# Interface mutations in a nanobody modelled against a PTS sugar transporter subunit IIB

The starting design is a nanobody (VHH) of 119 residues that, in the model, sets its CDR2 against the target, PTS sugar transporter subunit IIB from Aerococcus christensenii. All structures and binding effects described here are computed, and none is measured. Residues are numbered sequentially along each chain, without an antibody numbering scheme.

Target sequence: MIHIILACAAGMSTSMLVTQMQKAAKTQEEEVSIRAISTSEIDHVVATEKVDLILLGPQVKYQEKTIKERVQSQGVPVAVIAMSDYGRMDGKAVLKAALQMIKG

Starting design: QVQLQESGGGLVQAGGSLRLSCAASGITISDDVLAWYRQTPGKQRERIAIIRSYGFTYYVDSVKGRFTISRDDAKNTMYLQMNSLIPEDTAVYYCNLISFPFGSATDFWGRGTQVTVSS

Predicted structure:
């Protein structure tokens, strides 16, 4: 099972995008675990759980370099969700991009 | 019983190359996080390279472009190709496997292999 984590700023919710990604995964019969956390939780989650990919909300893109330096050194790739996909809540597009990064 | 066995270390002149191998037994490496660490006397062990089964790799800046981590899951073995070696690369090199059998990380370590780079 592939474990995808969406991370956004504290107090912001990506629950709608997670729901759309989960719907797309079910339709495509993909075995994925998708959930959202705050960017402040990333270090703890990566240290204690299996994570295959972290997707950053576009609102925290300014932290991308710093987060990558901390997290990819633990074996977890990090990418930023495209603003257009985030704005449209395009769970299918986000999931497709995520799976291409993991599956190749 | 899980065992990791490093090989391929030794003495090499600066500018030379070595290839390290890490053979795993008692565990299948197919879904695990594999890494190489190194340690010089008086310093903490440092993670220098990571590889995932789906091809993601990470390298620390000091080895990037010179070292290549790879894996052969059919042989249950990981490799570190070390090119353009410099005396600062002198260290004991350890292979590391992180497994998540119950959602929690469990580390396994090799015994280490010495790499010595002469000037």
């Amino acid at each position: 099972m592939i474990h995808i984590i969406l991370a956004c700023a504290a107090g912001m919710s990506t629950s709608m995008l997670v729901t759309q990604m989960q719907k797309a995964a079910k339709t495509q019969e993909e075995e994925v675990s998708i959930r959202a956390i705050s960017t402040s939780e990333i270090d703890h989650v990566v240290a204690t759980e299996k994570v295959d990919l972290i997707l950053l909300g576009p609102q925290v893109k300014y932290q991308e370099k710093t987060i990558k330096e901390r997290v990819q050194s633990q074996g977890v790739p990090v990418a930023v969700i495209a603003m257009s996909d985030y704005g449209r809540m395009d769970g299918k597009a986000v999931l497709k991009a995520a799976l291409q990064m993991i599956k190749g | 019983q899980v065992q990791l066995q490093e090989s391929g270390g030794g003495l090499v002149q600066a500018g030379g190359s070595l290839r390290l191998s890490c053979a795993a037994s008692g565990i299948t490496i197919s879904d695990d996080v594999l890494a190489w660490y190194r340690q010089t006397p008086g310093k903490q062990r440092e993670r220098i390279a990571i590889i995932r089964s789906y091809g993601f790799t990470y390298y620390v800046d000091s080895v990037k472009g010179r070292f290549t981590i790879s894996r052969d899951d059919a042989k249950n073995t990981m490799y570190l190709q070390m090119n353009s070696l410099i005396p600062e690369d002198t260290a004991v090199y350890y292979c590391n496997l992180i497994s998540f059998p119950f959602g929690s990380a469990t580390d396994f370590w090799g015994r280490g292999t010495q790499v010595t780079v002469s000037s």

Binder residues Ile50, Phe56 and Tyr58 together cover the target's helix end and loop from Gln72 to Pro77, while framework Arg47 hydrogen-bonds to target Gln74 and the Ser73 backbone. Binder Arg52 forms a salt bridge with target Asp52 and hydrogen-bonds to the backbone of Val51 and Gly75. Binder Tyr54 bonds to the target's Asp52 backbone and rests against Pro77 and Ile102. From CDR3, Phe100 lies against target Glu49 and Lys50.

Each variant mutates the binder and is compared with the working design, the best one up to that point.

## 1. Leucine 34 to alanine and serine 53 to arginine

With leucine 34 changed to alanine and serine 53 to arginine, the variant comes out behind in the prediction. Neither original residue, in CDR1 and CDR2 respectively, holds a steady contact with the target, and the variant cannot be placed reliably. Leu34 probably points into the nanobody core, where alanine would leave a cavity, but the two effects cannot be separated here.

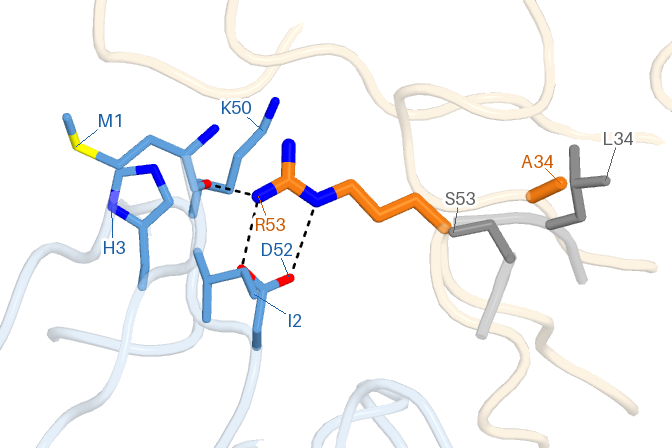
Leucine 34 to alanine and serine 53 to arginine, shown with target Met1, Lys50 and Asp52, with old side chains gray, new ones orange and target residues blue. Each close-up shows one of several predicted models, with close polar atoms joined by dashes; the text follows the consensus of the predictions, so the two can differ.

## 2. Serine 53 to arginine

On its own, serine 53 to arginine also comes out behind in the prediction. The binding geometry is again uncertain, so the Leu34 mutation is not needed for a setback. The new arginine directly follows binder Arg52, and two long, positive neighbours may crowd or repel each other.

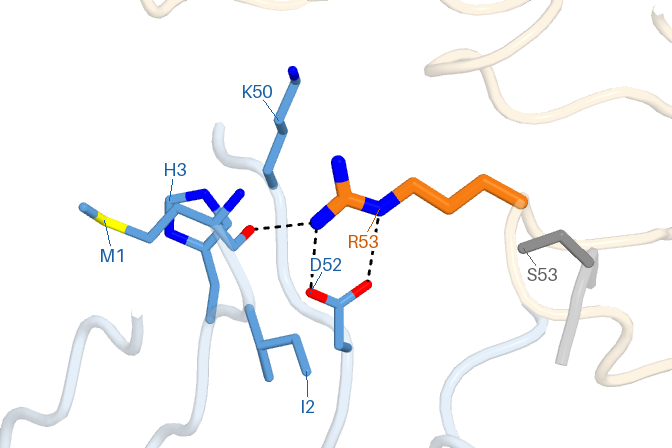
Serine 53 to arginine, with target Met1, His3, Lys50 and Asp52.

## 3. Serine 99 to arginine

Changing serine 99 to arginine in CDR3 puts the variant behind in the prediction. Ser99 has no lasting contact with the target, and the arginine version yields no dependable placement. The contacts do not explain the result.

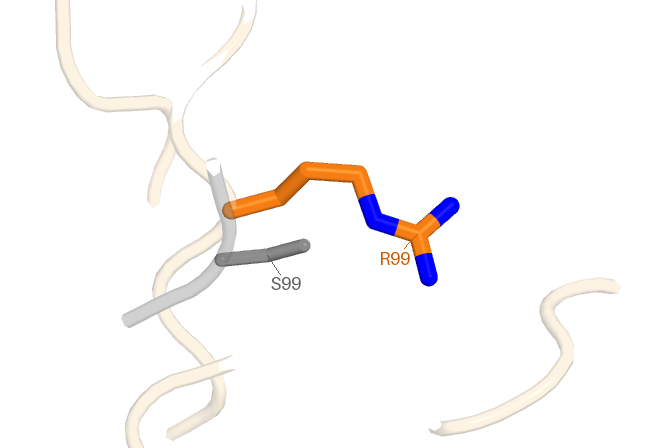
Serine 99 to arginine, with no target residue near enough to be drawn.

## 4. Isoleucine 50 to tyrosine and tyrosine 58 to threonine

The prediction places isoleucine 50 to tyrosine, combined with tyrosine 58 to threonine, behind the working design. Ile50 originally lies against target Ser73, Gln74 and Gly75, and Tyr58 against Gln72 and Ser73. The variant's position on the target is unresolved. Adding a ring at one site and removing one at the other plausibly spoils the fit over this helix end.

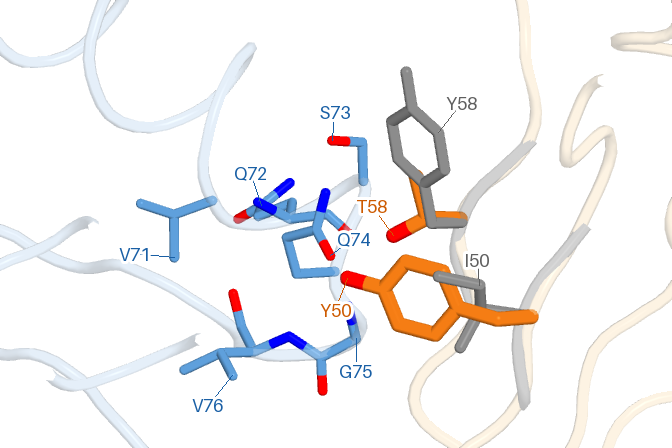
Isoleucine 50 to tyrosine and tyrosine 58 to threonine, laid onto the earlier design's pose, with target Val71 to Val76.

## 5. Valine 33 to glutamine

Valine 33 to glutamine comes out behind in the prediction. This CDR1 valine makes no steady target contact, and the longer, polar glutamine leaves the complex poorly defined. No lost contact accounts for the outcome.

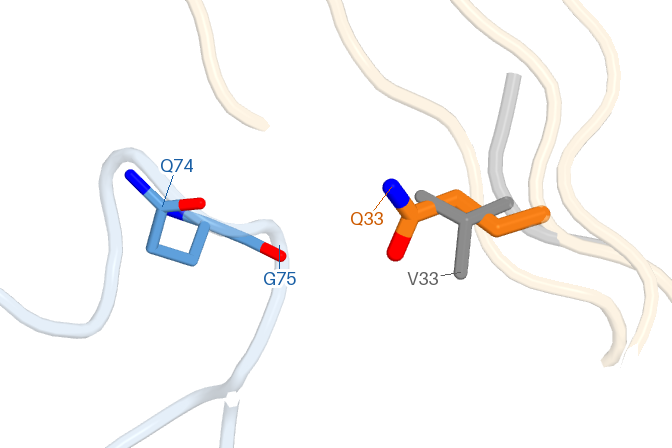
Valine 33 to glutamine, with target Gln74 and Gly75.

## 6. Aspartate 31 to tryptophan

Replacing aspartate 31 with tryptophan leaves the variant behind in the prediction. Asp31, in CDR1, only grazes target Lys50, and with tryptophan the model finds no trustworthy arrangement. A small acidic residue may suit the lysine's surroundings better than a bulky ring, though the original contact is thin evidence.

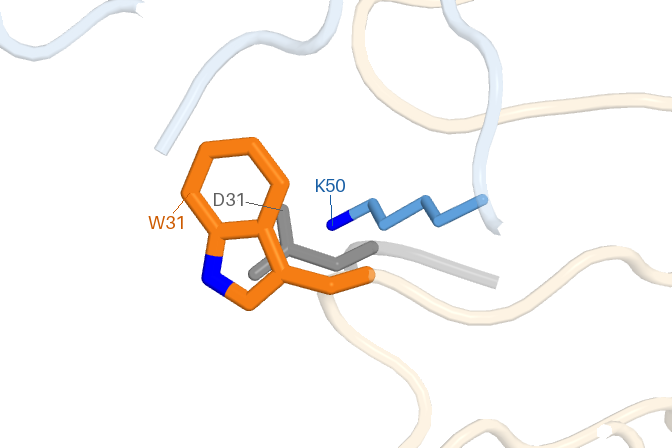
Aspartate 31 to tryptophan, with target Lys50.

## 7. Isoleucine 50 to threonine

Isoleucine 50 to threonine falls behind in the prediction. Ile50 covers target Ser73 to Gly75, whereas the threonine variant has no well-supported placement. Threonine keeps the branched shape but is shorter and polar, so it probably covers less of the backbone exposed at Gly75.

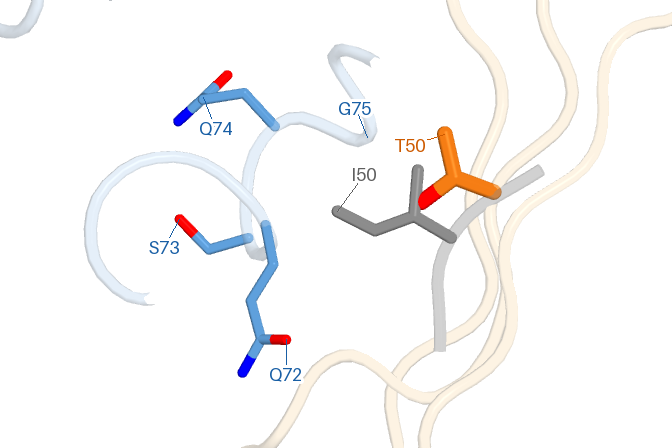
Isoleucine 50 to threonine, with target Gln72 to Gly75.

## 8. Arginine 52 to serine

With arginine 52 changed to serine, the variant comes out far ahead in the prediction. It gives up the salt bridge to target Asp52 and the hydrogen bonds to the Val51 and Gly75 backbone, and the serine merely brushes Gly75. Its neighbours also change partners. Binder Ser53 gains a hydrogen bond to target Lys50, while binder Tyr54 loses its bond to the Asp52 backbone and gains contact with target Ile2.

A likely reading is that arginine's bulk, or the cost of burying its charge, outweighs its polar bonds, and that serine lets CDR2 settle more comfortably. This variant becomes the working design.

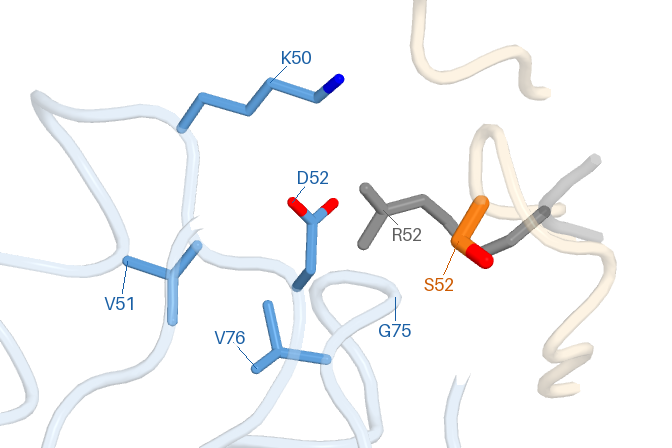
Arginine 52 to serine, with target Lys50, Val51, Asp52 and Gly75.

## 9. Aspartate 31 to serine and valine 33 to glutamine

Aspartate 31 to serine, together with valine 33 to glutamine, comes out behind the new working design in the prediction. Ser31 skims target Lys50 as the aspartate does, but without the complementary charge. Gln33 just reaches target Gln74 and Gly75, where valine has no steady contact. These marginal contacts say little about the cause, although the glutamine is also unfavorable alone in variant 5.

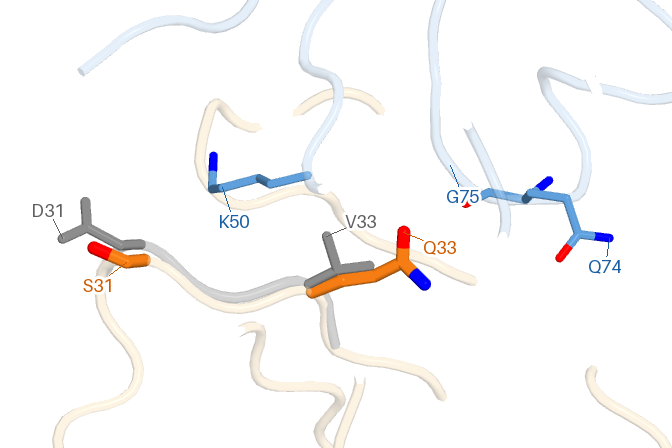
Aspartate 31 to serine and valine 33 to glutamine, with target Lys50, Gln74 and Gly75.

## 10. Phenylalanine 100 to lysine

Mutating phenylalanine 100 to lysine drops the variant far behind in the prediction. The CDR3 ring lies against target Glu49 and Lys50, and without it the binder cannot be located with confidence. Lysine could in principle pair with Glu49, but it would also approach the positive Lys50. This charged loop seems to be better matched by a broad nonpolar face resting on its aliphatic portions.

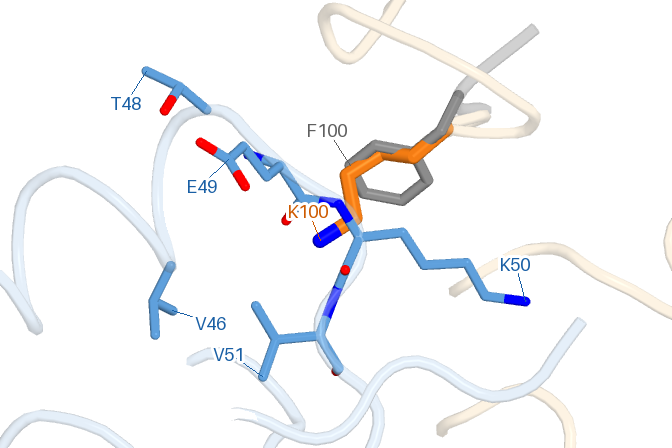
Phenylalanine 100 to lysine, laid onto the earlier design's pose, with target Thr48, Glu49 and Lys50.

## 11. Isoleucine 50 to histidine

For isoleucine 50 to histidine, the prediction puts the variant far behind. Ile50 sits against target Gln74 and Gly75 in the working design, while the histidine variant settles into no clear position. Together with the threonine result, this suggests that the site prefers a compact nonpolar side chain to a polar one.

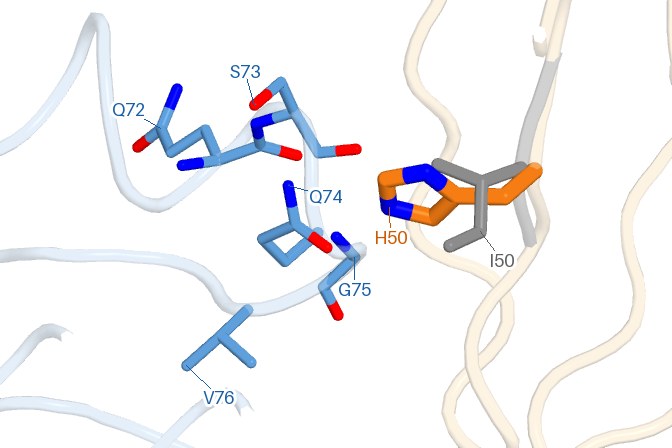
Isoleucine 50 to histidine, laid onto the earlier design's pose, with target Gln72 to Val76.

## 12. Serine 53 to arginine and alanine 105 to arginine

Serine 53 to arginine and alanine 105 to arginine together come out far ahead in the prediction. Position 53 exchanges its hydrogen bond to target Lys50 for a salt bridge with target Asp52 and a hydrogen bond to the Met1 backbone, although its positive charge now lies close to Lys50. In CDR3, Ala105 lightly touches target Ala47 and Thr48, and Arg105 adds only a similarly faint contact with Gln74.

The contacts point toward Arg53, but neither mutation is tested alone in this background, so the gain belongs to the pair. The contrast with variant 2 suggests that Arg53 may be useful only once binder Arg52 has gone, freeing room and the target's aspartate. Both mutations join Ser52 in the working design.

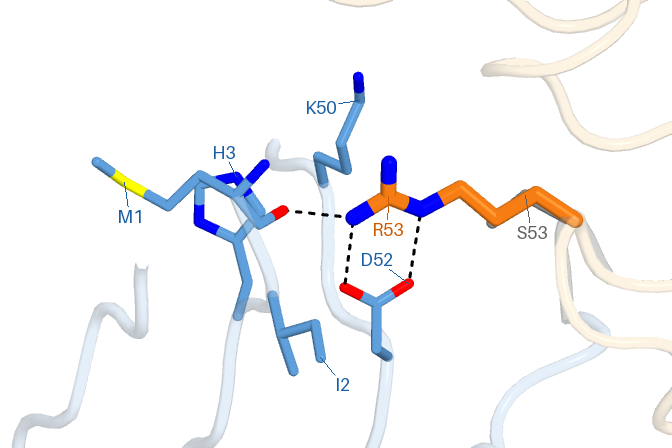
Serine 53 to arginine, with target Met1, Lys50 and Asp52.

## 13. Isoleucine 50 to leucine and tyrosine 58 to valine

Changing isoleucine 50 to leucine and tyrosine 58 to valine sends the variant far behind in the prediction. Leu50 retains the contacts with target Gln74 and Gly75, but Val58 keeps only Ser73 and no longer reaches Gln72. Binder Arg47 also loses its hydrogen bond to target Gln74. The missing ring may loosen the fit around the helix end, though leucine's different branching could contribute as well.

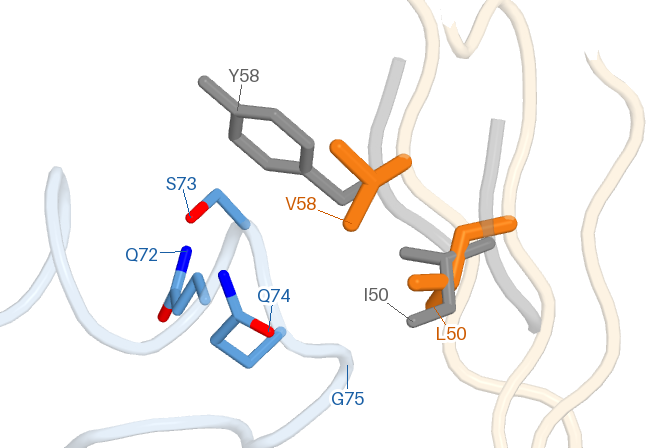
Isoleucine 50 to leucine and tyrosine 58 to valine, with target Gln72 to Gly75.

## 14. Tyrosine 54 to arginine

Tyrosine 54 to arginine comes out behind in the prediction. The tyrosine nestles among target Ile2, Asp52, Ile102 and Lys103. Arginine keeps the Ile102 contact, forms salt bridges with target Glu30 and Asp52 and hydrogen-bonds to the Met1 backbone, but it leaves Ile2 and Lys103. Exposed ion pairs compete with water and may not repay the lost aromatic packing, especially as binder Arg53 already engages Asp52 and Met1.

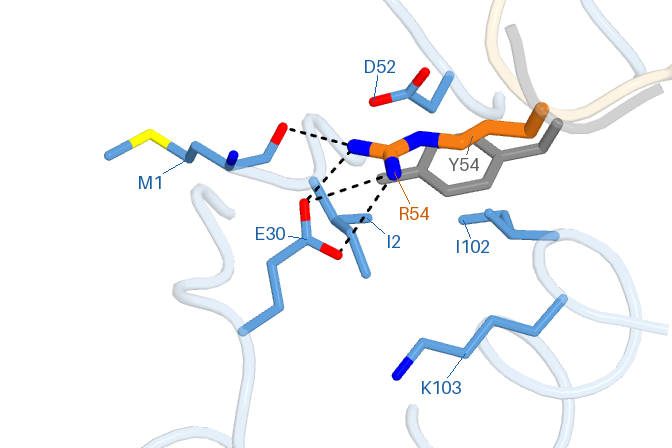
Tyrosine 54 to arginine, with target Met1, Ile2, Glu30, Asp52, Ile102 and Lys103.

## 15. Phenylalanine 56 to isoleucine

The prediction leaves phenylalanine 56 to isoleucine far behind the working design. Phe56 spans target Gln72, Gly75, Val76 and Pro77, whereas isoleucine loses these contacts and only grazes Met101 and Ile102. Binder Arg47 gains a hydrogen bond and packing with target Ser73 but loses its bond to Gln74. Hydrophobicity alone appears insufficient here, since a flat ring can lie along a glycine and proline loop in a way that a branched chain cannot.

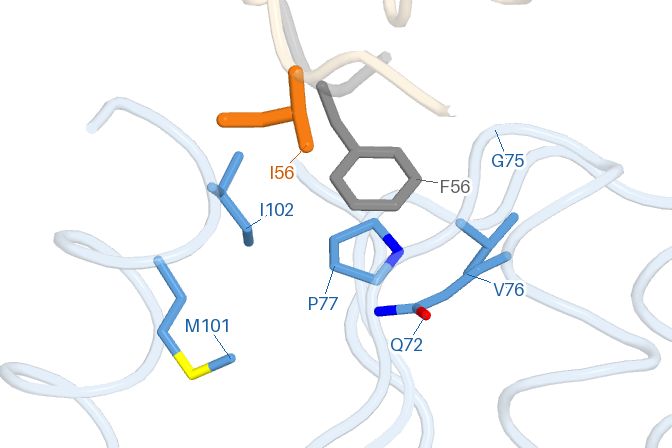
Phenylalanine 56 to isoleucine, with target Gln72, Gly75 to Pro77, Met101 and Ile102.

## 16. Serine 52 to glutamate

Serine 52 to glutamate comes out far behind in the prediction. Ser52 makes only light contact with target Gly75, and the glutamate variant has no reliable binding geometry. Glutamate would bring negative charge near target Asp52. Since arginine is also much less favorable than serine, the position probably needs a small, uncharged residue.

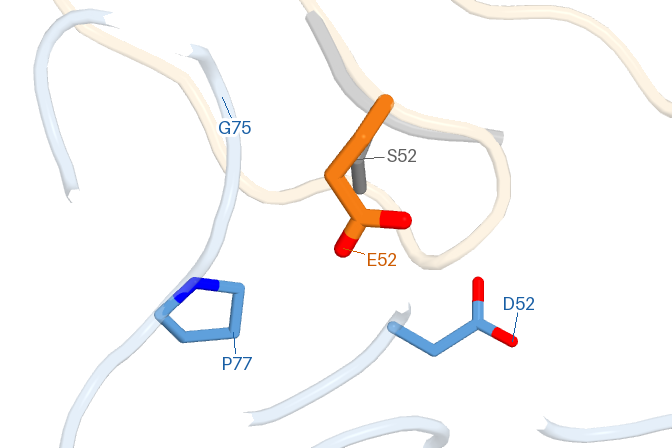
Serine 52 to glutamate, laid onto the earlier design's pose, with target Asp52, Gly75 and Pro77.

## The final design and what the target favors

The best design overall is variant 12, which carries arginine 52 to serine, serine 53 to arginine and alanine 105 to arginine. It comes out far ahead of the starting design in the prediction, and its interface is modelled with confidence.

Final design: QVQLQESGGGLVQAGGSLRLSCAASGITISDDVLAWYRQTPGKQRERIAIISRYGFTYYVDSVKGRFTISRDDAKNTMYLQMNSLIPEDTAVYYCNLISFPFGSRTDFWGRGTQVTVSS

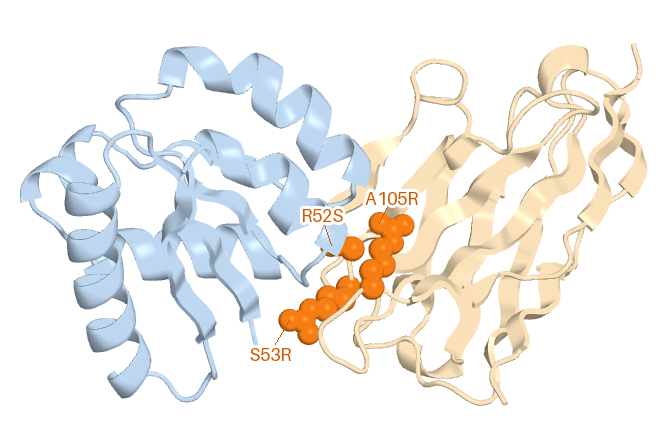
The whole final complex, with the target pale blue, the binder pale orange and the side chains that differ from the start as orange spheres.

The predictions favor close packing over the target's Gln72 to Pro77 segment. The binder supplies a flat ring at Phe56, a compact nonpolar side chain at Ile50 and probably a needed ring at Tyr58, although that position is never varied alone. Framework Arg47, which is not mutated, adds hydrogen bonds to target Ser73 and Gln74. Aromatic residues are also favored on either side, with binder Tyr54 against target Ile2 and Ile102, and binder Phe100 along target Thr48 to Lys50.

Charge appears to help only where it fits. The preferred arrangement has a small, neutral residue at binder position 52 and an arginine at 53 reaching target Asp52, the latter supported only in combination with Arg105. The predictions argue against long charged side chains at 52, polar ones at 50, enlarging the peripheral residues at 31, 33 and 99, and trading an interface ring for a smaller or charged side chain, even when new salt bridges form.